Researcher: The target is a ShKT domain-containing protein from Haemonchus placei, with this sequence: MYGIINKQPFSSATPCEDDPNTNCAKLKSKCSDHRYDDLLNNHCRKTCGRCDTLSTISACFDASNQCKEWNTNGFCNSTFYDEPFKKQYCAKTCSLC

The starting antibody Fv, numbered sequentially along each chain, is: VH: QVQLKQSDAELVKPGASVKISCKASGYTSTNPVMHWVKQKPEQGLDWIGYIDLDDLTTKYNEKFKDKVTLTADKSSSTASMHLNSLTSEDSAVYFCKRWDNDTLYWGQGTTLTVSS VL: DILMTQSHKFMSTSVGDRVSITCKASQDILIFLAWYQQKPGRSPKVLIYSATNRQTGVPDRFTGSGSGTDFTLTISNVQSEDLTDYFCQQGYSAPFTFGVGTKLELK

The predicted pose of the binder on its target:
Amino acid sequence: MYGIINKQPFSSATPCEDDPNTNCAKLKSKCSDHRYDDLLNNHCRKTCGRCDTLSTISACFDASNQCKEWNTNGFCNSTFYDEPFKKQYCAKTCSLC
Amino acid sequence: QVQLKQSDAELVKPGASVKISCKASGYTSTNPVMHWVKQKPEQGLDWIGYIDLDDLTTKYNEKFKDKVTLTADKSSSTASMHLNSLTSEDSAVYFCKRWDNDTLYWGQGTTLTVSS
Amino acid sequence: DILMTQSHKFMSTSVGDRVSITCKASQDILIFLAWYQQKPGRSPKVLIYSATNRQTGVPDRFTGSGSGTDFTLTISNVQSEDLTDYFCQQGYSAPFTFGVGTKLELK
Repeated sequence: MYGIINKQPFSSATPCEDDPNTNCAKLKSKCSDHRYDDLLNNHCRKTCGRCDTLSTISACFDASNQCKEWNTNGFCNSTFYDEPFKKQYCAKTCSLC
Repeated sequence: QVQLKQSDAELVKPGASVKISCKASGYTSTNPVMHWVKQKPEQGLDWIGYIDLDDLTTKYNEKFKDKVTLTADKSSSTASMHLNSLTSEDSAVYFCKRWDNDTLYWGQGTTLTVSS
Repeated sequence: DILMTQSHKFMSTSVGDRVSITCKASQDILIFLAWYQQKPGRSPKVLIYSATNRQTGVPDRFTGSGSGTDFTLTISNVQSEDLTDYFCQQGYSAPFTFGVGTKLELK
């Protein structure tokens, strides 16, 4: 059971690959959705054709750029969302990495 | 147990300023974000903005950014909404609301009447 | 801004009926949608949050469904106290906008 828990940032070179810990196949319909640009530019680069964009890969990241907004409505502290779901979308914002 | 208590109704003249407060008590979660909502009888509900009571960060609906300033006092768990340059369009009921885990709590509402 | 459309401002029903109130978002908001009930002179009361999750203490006759852009609040076995106003609100992205509301009234 491994989440996206890589304690070290990537080096300055980012390969043209999807993050194996991100479900990029499920996110493919979001490739044109600007709300997902941070996630896709960093973690679904191959799936969404983002390999020509700058990337700052962190071992600990949010899969959505809306995580802080969701958390203003209690996302991270909610008991409705289980921990795997919170890790999938908002691991950094919820301090789950 | 968990409560959001808002300040009393206000009757004010056009051009004045007003402060509406909301005191939180009994909270068990670490979600310190207070949201503010405006309701006019025939216009429905408008989200005004939020303030984080821990770090005092704010976000405003652009519609209200020149009308409203949000402040908070962490030690008293009190958020305040400051409305300036009041007009009749500001007459409404104003609510604070805050999550505690999976429960959303609303203040009782503060009625603001701007009368010339 | 995300526009929340409740297509019917008024809906007529009878006690005991099943009614569905709709809310459409102008863009994908995943499941970040709440339903509120509001009686005259009172604060809104949350019925459903996260599209489908019933708030503690809300009767089973209230059911939320949908995801993405199309959301529905269904009231089965409508009671007389249910003949009031219902609003949706998205919690996906600020500004956290509301629908204009649907008033449920006696046929």

Modeller: All structures and binding effects here are predictions from modelled interfaces, not measurements.

Researcher: What do light Asp28→Ser and Tyr92→Val do?

Modeller: The starting design has no reliable pose, so neither old residue has known contacts. Predicted affinity is about the same, and the pose stays uncertain. The starting design remains our template.

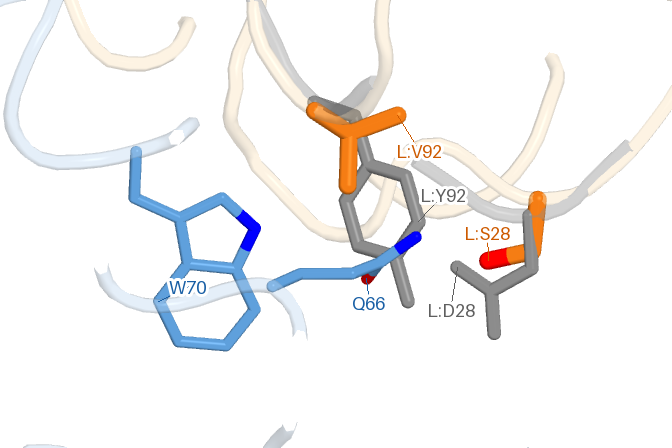
Light Asp28→Ser and Tyr92→Val are shown with target Gln66 and Trp70, with old side chains gray, new ones orange and target residues blue. Only one of the repeated predictions is pictured each time, with dashes for its possible hydrogen bonds; only those that persist from model to model count as bonds in the text.

Researcher: And heavy Ser29→Asn and Val33→Gln with light Ile31→Phe and Phe32→Val, from the same uncertain pose?

Modeller: That candidate is computed to be unfavorable. It has no dependable contacts to explain why.

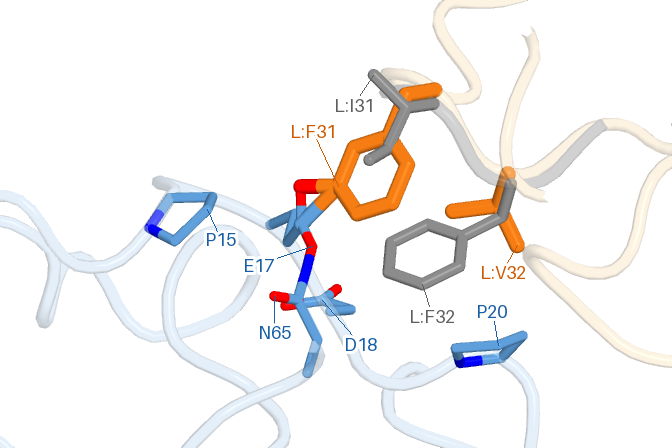
Light Ile31→Phe and Phe32→Val are shown with target Pro15, Glu17, Asp18, Pro20 and Asn65.

Researcher: What about light Ile31→Leu with Tyr92→Val?

Modeller: Predicted affinity is lower. With no settled pose before or after, the cause is unclear.

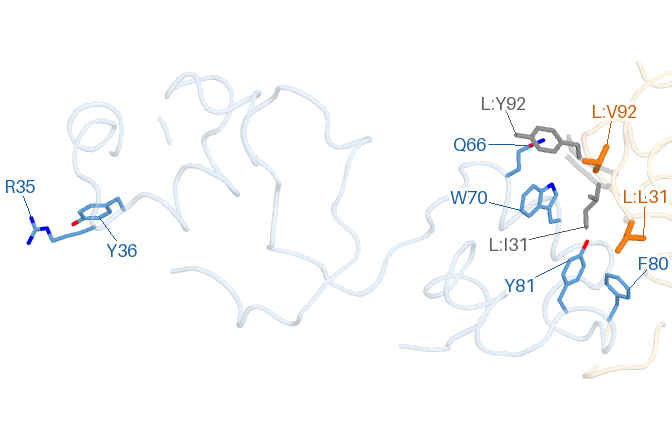
Light Ile31→Leu and Tyr92→Val appear with target residues including Gln66, Trp70, Phe80 and Tyr81.

Researcher: Suppose light Ile31→Pro in CDR-L1 accompanies Asn53→Ser in CDR-L2.

Modeller: Predicted binding is essentially unchanged, so the template stays. Contacts do emerge, with light Pro31 resting against target Tyr81 and light Ser53 grazing target Phe80.

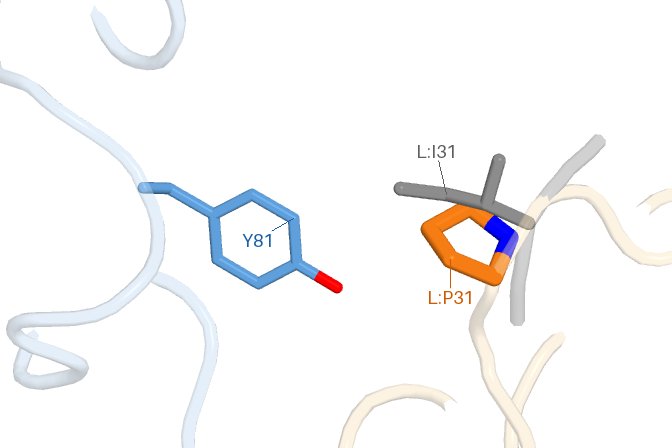
Light Ile31→Pro is shown with target Tyr81.

Researcher: How about light Asn53→Ser with Gly91→Leu in CDR-L3?

Modeller: This pair is predicted to improve binding greatly and becomes the template. Light Ser53 lies against target Phe80, and light Leu91 against target Asn73. Leucine may fill space that glycine leaves empty. Since Ser53 brought no gain alongside Pro31, leucine is the likelier contributor, though it is not tested alone.

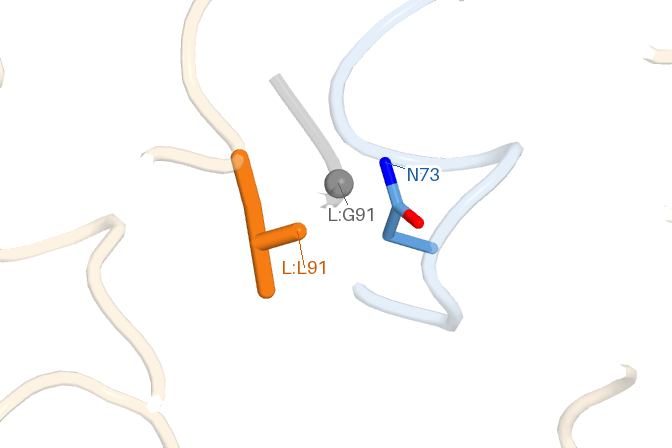
Light Gly91→Leu is shown with target Asn73.

Researcher: Heavy Tyr50 touches target Thr72, and light Ser50 touches target Tyr81. What about heavy Tyr50→Trp and light Ser50→Lys?

Modeller: Together they are computed to be unfavorable. The tryptophan still meets Thr72, while the lysine reaches both Phe80 and Tyr81 and hydrogen-bonds to the Phe80 backbone. However, heavy Trp99 loses its bond to the target Asn73 backbone, so the added bulk may shift the fit.

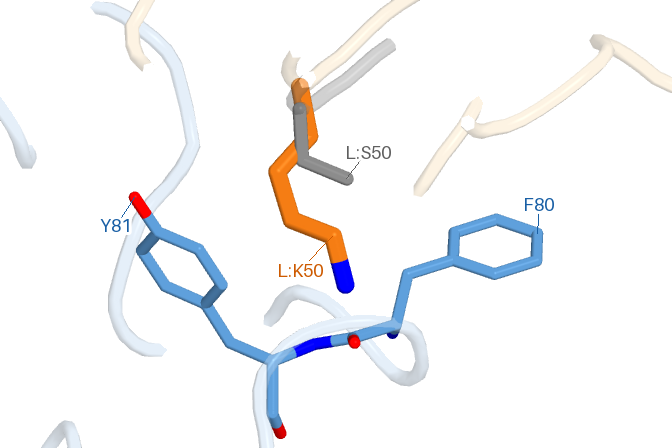
Light Ser50→Lys appears with target Phe80 and Tyr81.

Researcher: Next come heavy Trp99→Ser and Asp102→Met, with light Tyr49→His and Ser53→Phe.

Modeller: Heavy Trp99 and light Tyr49 bond to the target Asn73 backbone, heavy Asp102 bonds to target Ser78 and Thr79, and light Ser53 touches target Phe80. Predicted affinity is far lower. The new residues all touch the target, but those hydrogen bonds vanish. Methionine cannot stand in for a carboxylate accepting bonds from hydroxyls, which plausibly explains part of the loss.

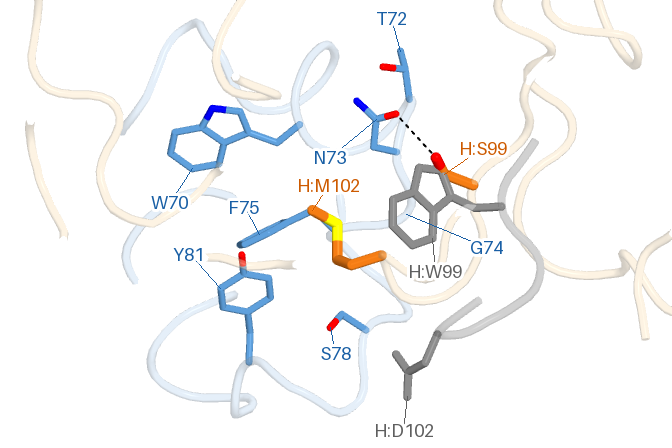
Heavy Trp99→Ser and Asp102→Met are shown with target residues including Asn73, Gly74, Ser78 and Tyr81.

Researcher: What of heavy Val33→Pro and Tyr50→Arg, with light Tyr49→Arg and Ser93→Pro?

Modeller: Both heavy residues sit against target Thr72. Light Tyr49, in the framework, contacts target Asn73, Phe80 and Tyr81, and light Ser93 brushes target Gln66 and Glu69. The candidate is predicted to impair binding. Heavy Arg50 forms a salt bridge with Glu69, but heavy Lys59 loses its own, so the charge pairing merely changes hands. Heavy His35 and light Leu91 also lose their hold on Asn73, and light Arg49 misses Tyr81.

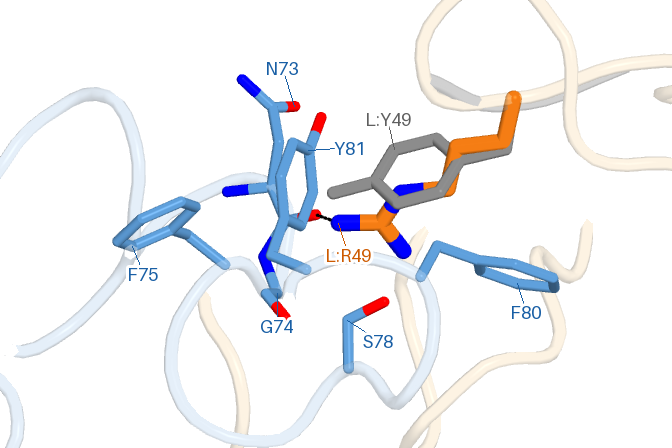
Light Tyr49→Arg appears with target residues including Asn73, Phe80 and Tyr81.

Researcher: Light Ser53 and Leu91 meet target Phe80 and Asn73. What follows from Ser53→Asp and Leu91→Tyr?

Modeller: The pair is computed to be strongly unfavorable, leaving no reliable pose. A charge beside the phenyl ring or crowding at Asn73 could be responsible.

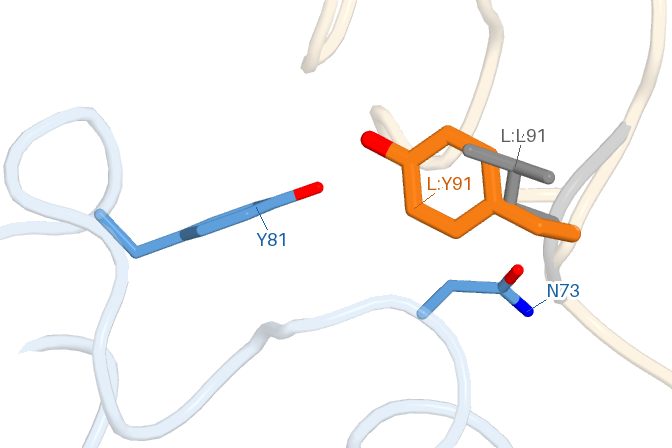
Light Leu91→Tyr is overlaid on the template's pose, with target Asn73 and Tyr81.

Researcher: Consider light Ser50→Thr, Tyr92→Asn, Ser93→His and Phe96→Tyr.

Modeller: Light Ser50 touches target Tyr81. The others line target Gln66, Glu69 and Trp70, with Tyr92 lying against Trp70 and bonding to it through its backbone. Predicted affinity is much lower, and the pose becomes uncertain. Losing the Tyr92 ring may matter, but the replacements cannot be separated.

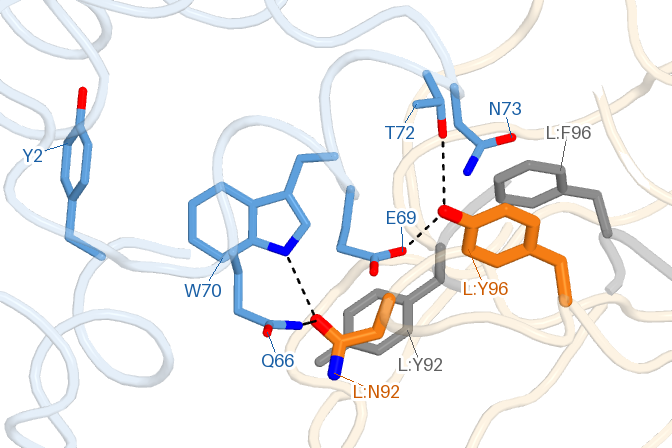
Light Tyr92→Asn and Phe96→Tyr are shown with target residues including Gln66, Glu69, Trp70 and Thr72.

Researcher: And light Ile31→Asn, Ser53→Ala, Leu91→Gly and Ala94→Thr?

Modeller: The old residues contact target Tyr81, Phe80, Asn73 and Glu69, respectively, the last through a backbone bond. The computed effect is roughly neutral, so the template stays. Light Asn31 and Thr94 add hydrogen bonds to Tyr81 and Glu69, while Ala53 stays against Phe80. These gains may offset Gly91 only skimming Asn73 and heavy Trp99 losing its backbone bond there. Leucine is apparently dispensable in this combination.

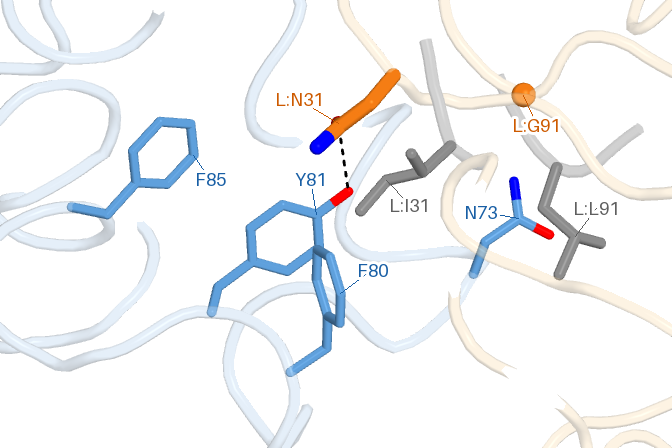
Light Ile31→Asn and Leu91→Gly appear with target Asn73, Phe80, Tyr81 and Phe85.

Researcher: What about heavy Asp102→Asn with light Ile31→Thr, Ser53→Asn and Leu91→Gly?

Modeller: Heavy Asp102 grips target Ser78 and Thr79, and the light residues meet target Tyr81, Phe80 and Asn73. This set is predicted to impair binding severely. Light Thr31 and Gly91 form new hydrogen bonds, but heavy Asn102 retains only packing and a backbone bond at Thr79. The neutral amide may be a poorer partner for the target's hydroxyls, although light 53 and 91 also revert to their starting residues.

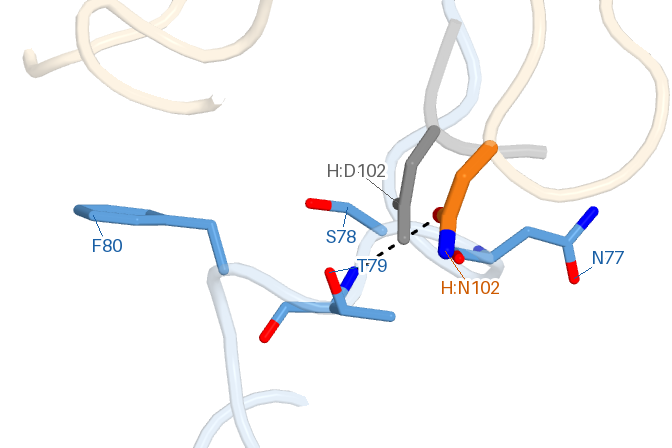
Heavy Asp102→Asn is shown with target Asn77, Ser78, Thr79 and Phe80.

Researcher: How does heavy His35→Ser with light Asp28→Gln fare?

Modeller: Heavy His35 bonds to target Asn73 and the Thr72 backbone, whereas light Asp28 has no lasting contact. Predicted affinity is lower. Neither new residue engages the target, so the likely cause is that serine cannot reach as far as histidine.

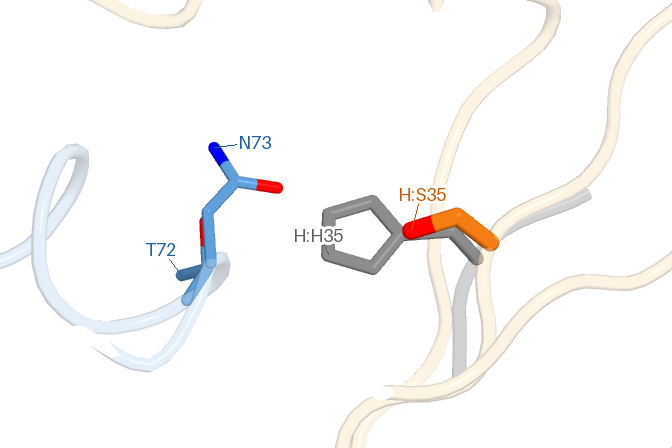
Heavy His35→Ser appears with target Thr72 and Asn73.

Researcher: Light Leu30 lies against target Trp70 and Tyr89, and light Ala94 bonds through its backbone to target Glu69. What do Leu30→Met and Ala94→Thr give?

Modeller: They are computed to be favorable, and this becomes the template. Flexible Met30 keeps both aromatic partners and reaches target Phe85 too. Thr94 preserves the backbone bond and adds packing and a side-chain bond to Glu69. Either could account for the gain.

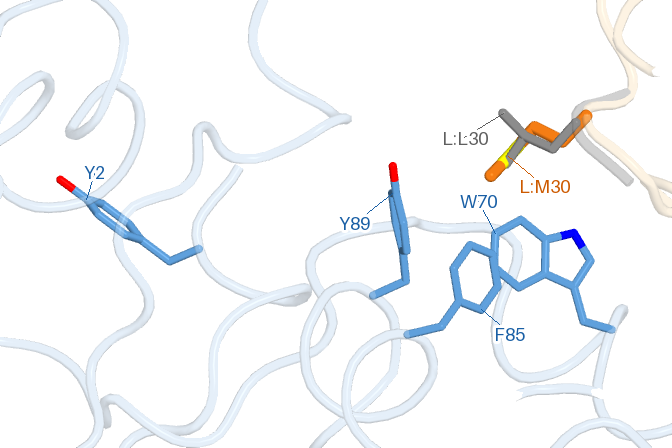
Light Leu30→Met is shown with target Tyr2, Trp70, Phe85 and Tyr89.

Researcher: Now take heavy Lys97→Met and Asp102→Ser, with light Phe32→Tyr and Arg54→Asp.

Modeller: Heavy Lys97 and light Arg54 only brush the target. Heavy Asp102 holds target Ser78 and Thr79, and light Phe32 nestles among target Trp70, Phe75, Tyr81 and Phe85. Predicted affinity is sharply lower, with no dependable pose. Removing the carboxylate and pushing a hydroxyl into that aromatic cluster are both plausible causes.

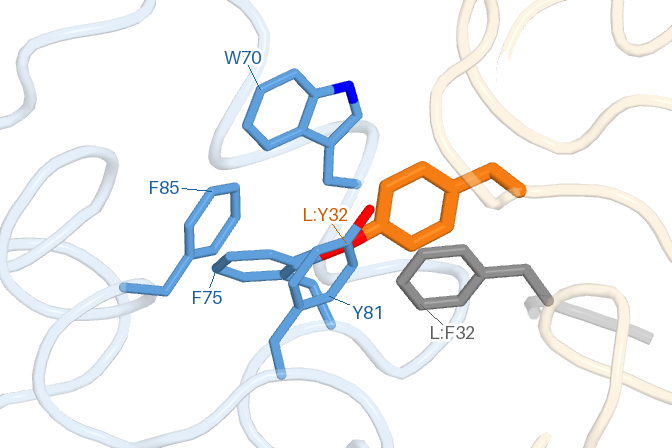
Light Phe32→Tyr appears with target Trp70, Phe75, Tyr81 and Phe85.

Researcher: What about light Phe32→Glu in that same cluster, with Ser50→Met beside target Tyr81?

Modeller: This is predicted to impair binding greatly, and the pose is again uncertain. Burying a charge among aromatic rings is probably costly, though methionine may also crowd the site.

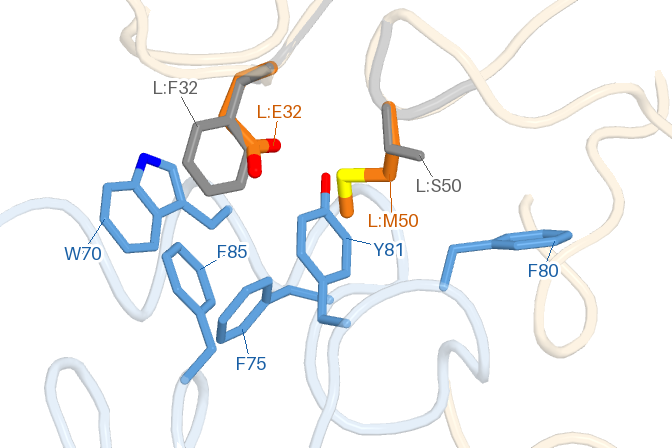
Light Phe32→Glu and Ser50→Met are overlaid on the template's pose, with target Trp70, Phe75, Phe80, Tyr81 and Phe85.

Researcher: And heavy Leu56→Gly with light Ile31→Asp, Ser53→Ala and Phe96→Tyr?

Modeller: Heavy Leu56 has no steady partner, while the light residues touch target Tyr81, Phe80 and Glu69, respectively. Predicted affinity is higher, so all four replacements are kept. Heavy Gly56 stays clear of the target, and light Ala53 still meets Phe80. Light Asp31 and Ser50 now bond to Tyr81, and light Tyr96 bonds to target Thr72 and the Glu69 backbone. These bonds may outweigh lost contacts, including light Met30 with target Phe85 and heavy Trp99 with the target Asn73 backbone. Tyr96 also featured in a much poorer candidate, so its value may depend on its neighbors.

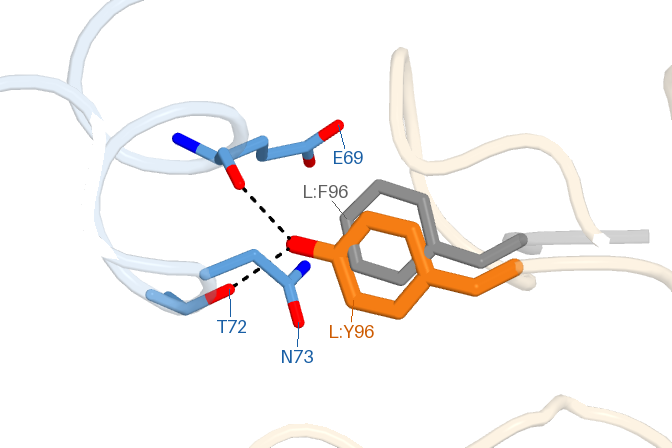
Light Phe96→Tyr is shown with target Glu69, Thr72 and Asn73.

Researcher: Which design comes out best overall?

Modeller: That last candidate, with a confident modelled interface and far higher predicted affinity than the start. It carries heavy Gly56 and light Met30, Asp31, Ala53, Leu91, Thr94 and Tyr96: VH: QVQLKQSDAELVKPGASVKISCKASGYTSTNPVMHWVKQKPEQGLDWIGYIDLDDGTTKYNEKFKDKVTLTADKSSSTASMHLNSLTSEDSAVYFCKRWDNDTLYWGQGTTLTVSS VL: DILMTQSHKFMSTSVGDRVSITCKASQDIMDFLAWYQQKPGRSPKVLIYSATARQTGVPDRFTGSGSGTDFTLTISNVQSEDLTDYFCQQLYSTPYTFGVGTKLELK

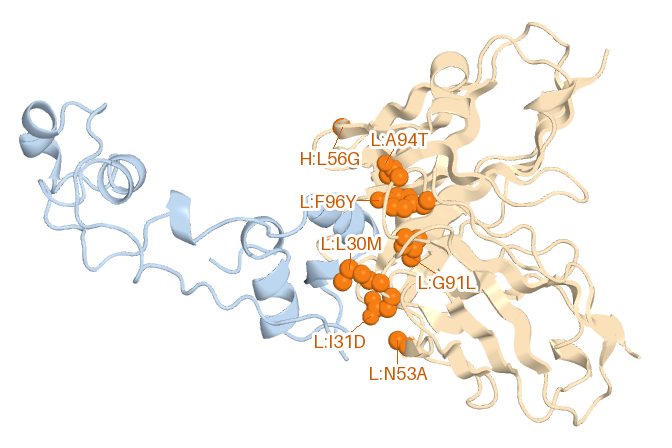
The final complex shows the target in pale blue, the binder in pale orange and side chains differing from the start as orange spheres.

Researcher: So what does this target want from a binder?

Modeller: The predictions favor hydrophobic packing on its aromatic patch, surrounded by well-placed hydrogen bonds. Light Met30, Phe32 and Tyr92 cover target Trp70 and its neighbors. Small residues at light 50 and 53 suit target Phe80, and a hydrogen-bonding side chain at light 31 suits target Tyr81. Light Thr94 and Tyr96 offer hydroxyls around target Glu69. Heavy His35 and Trp99, with light Leu91, hold the target's Thr72–Asn73 stretch, while the heavy Asp102 carboxylate pairs with target Ser78 and Thr79.

The predictions disfavor replacing heavy His35, heavy Asp102 or light Phe32, enlarging light Ser50, and gaining new contacts at the expense of existing hydrogen bonds. Because every candidate combines replacements, these preferences for individual positions remain inferences.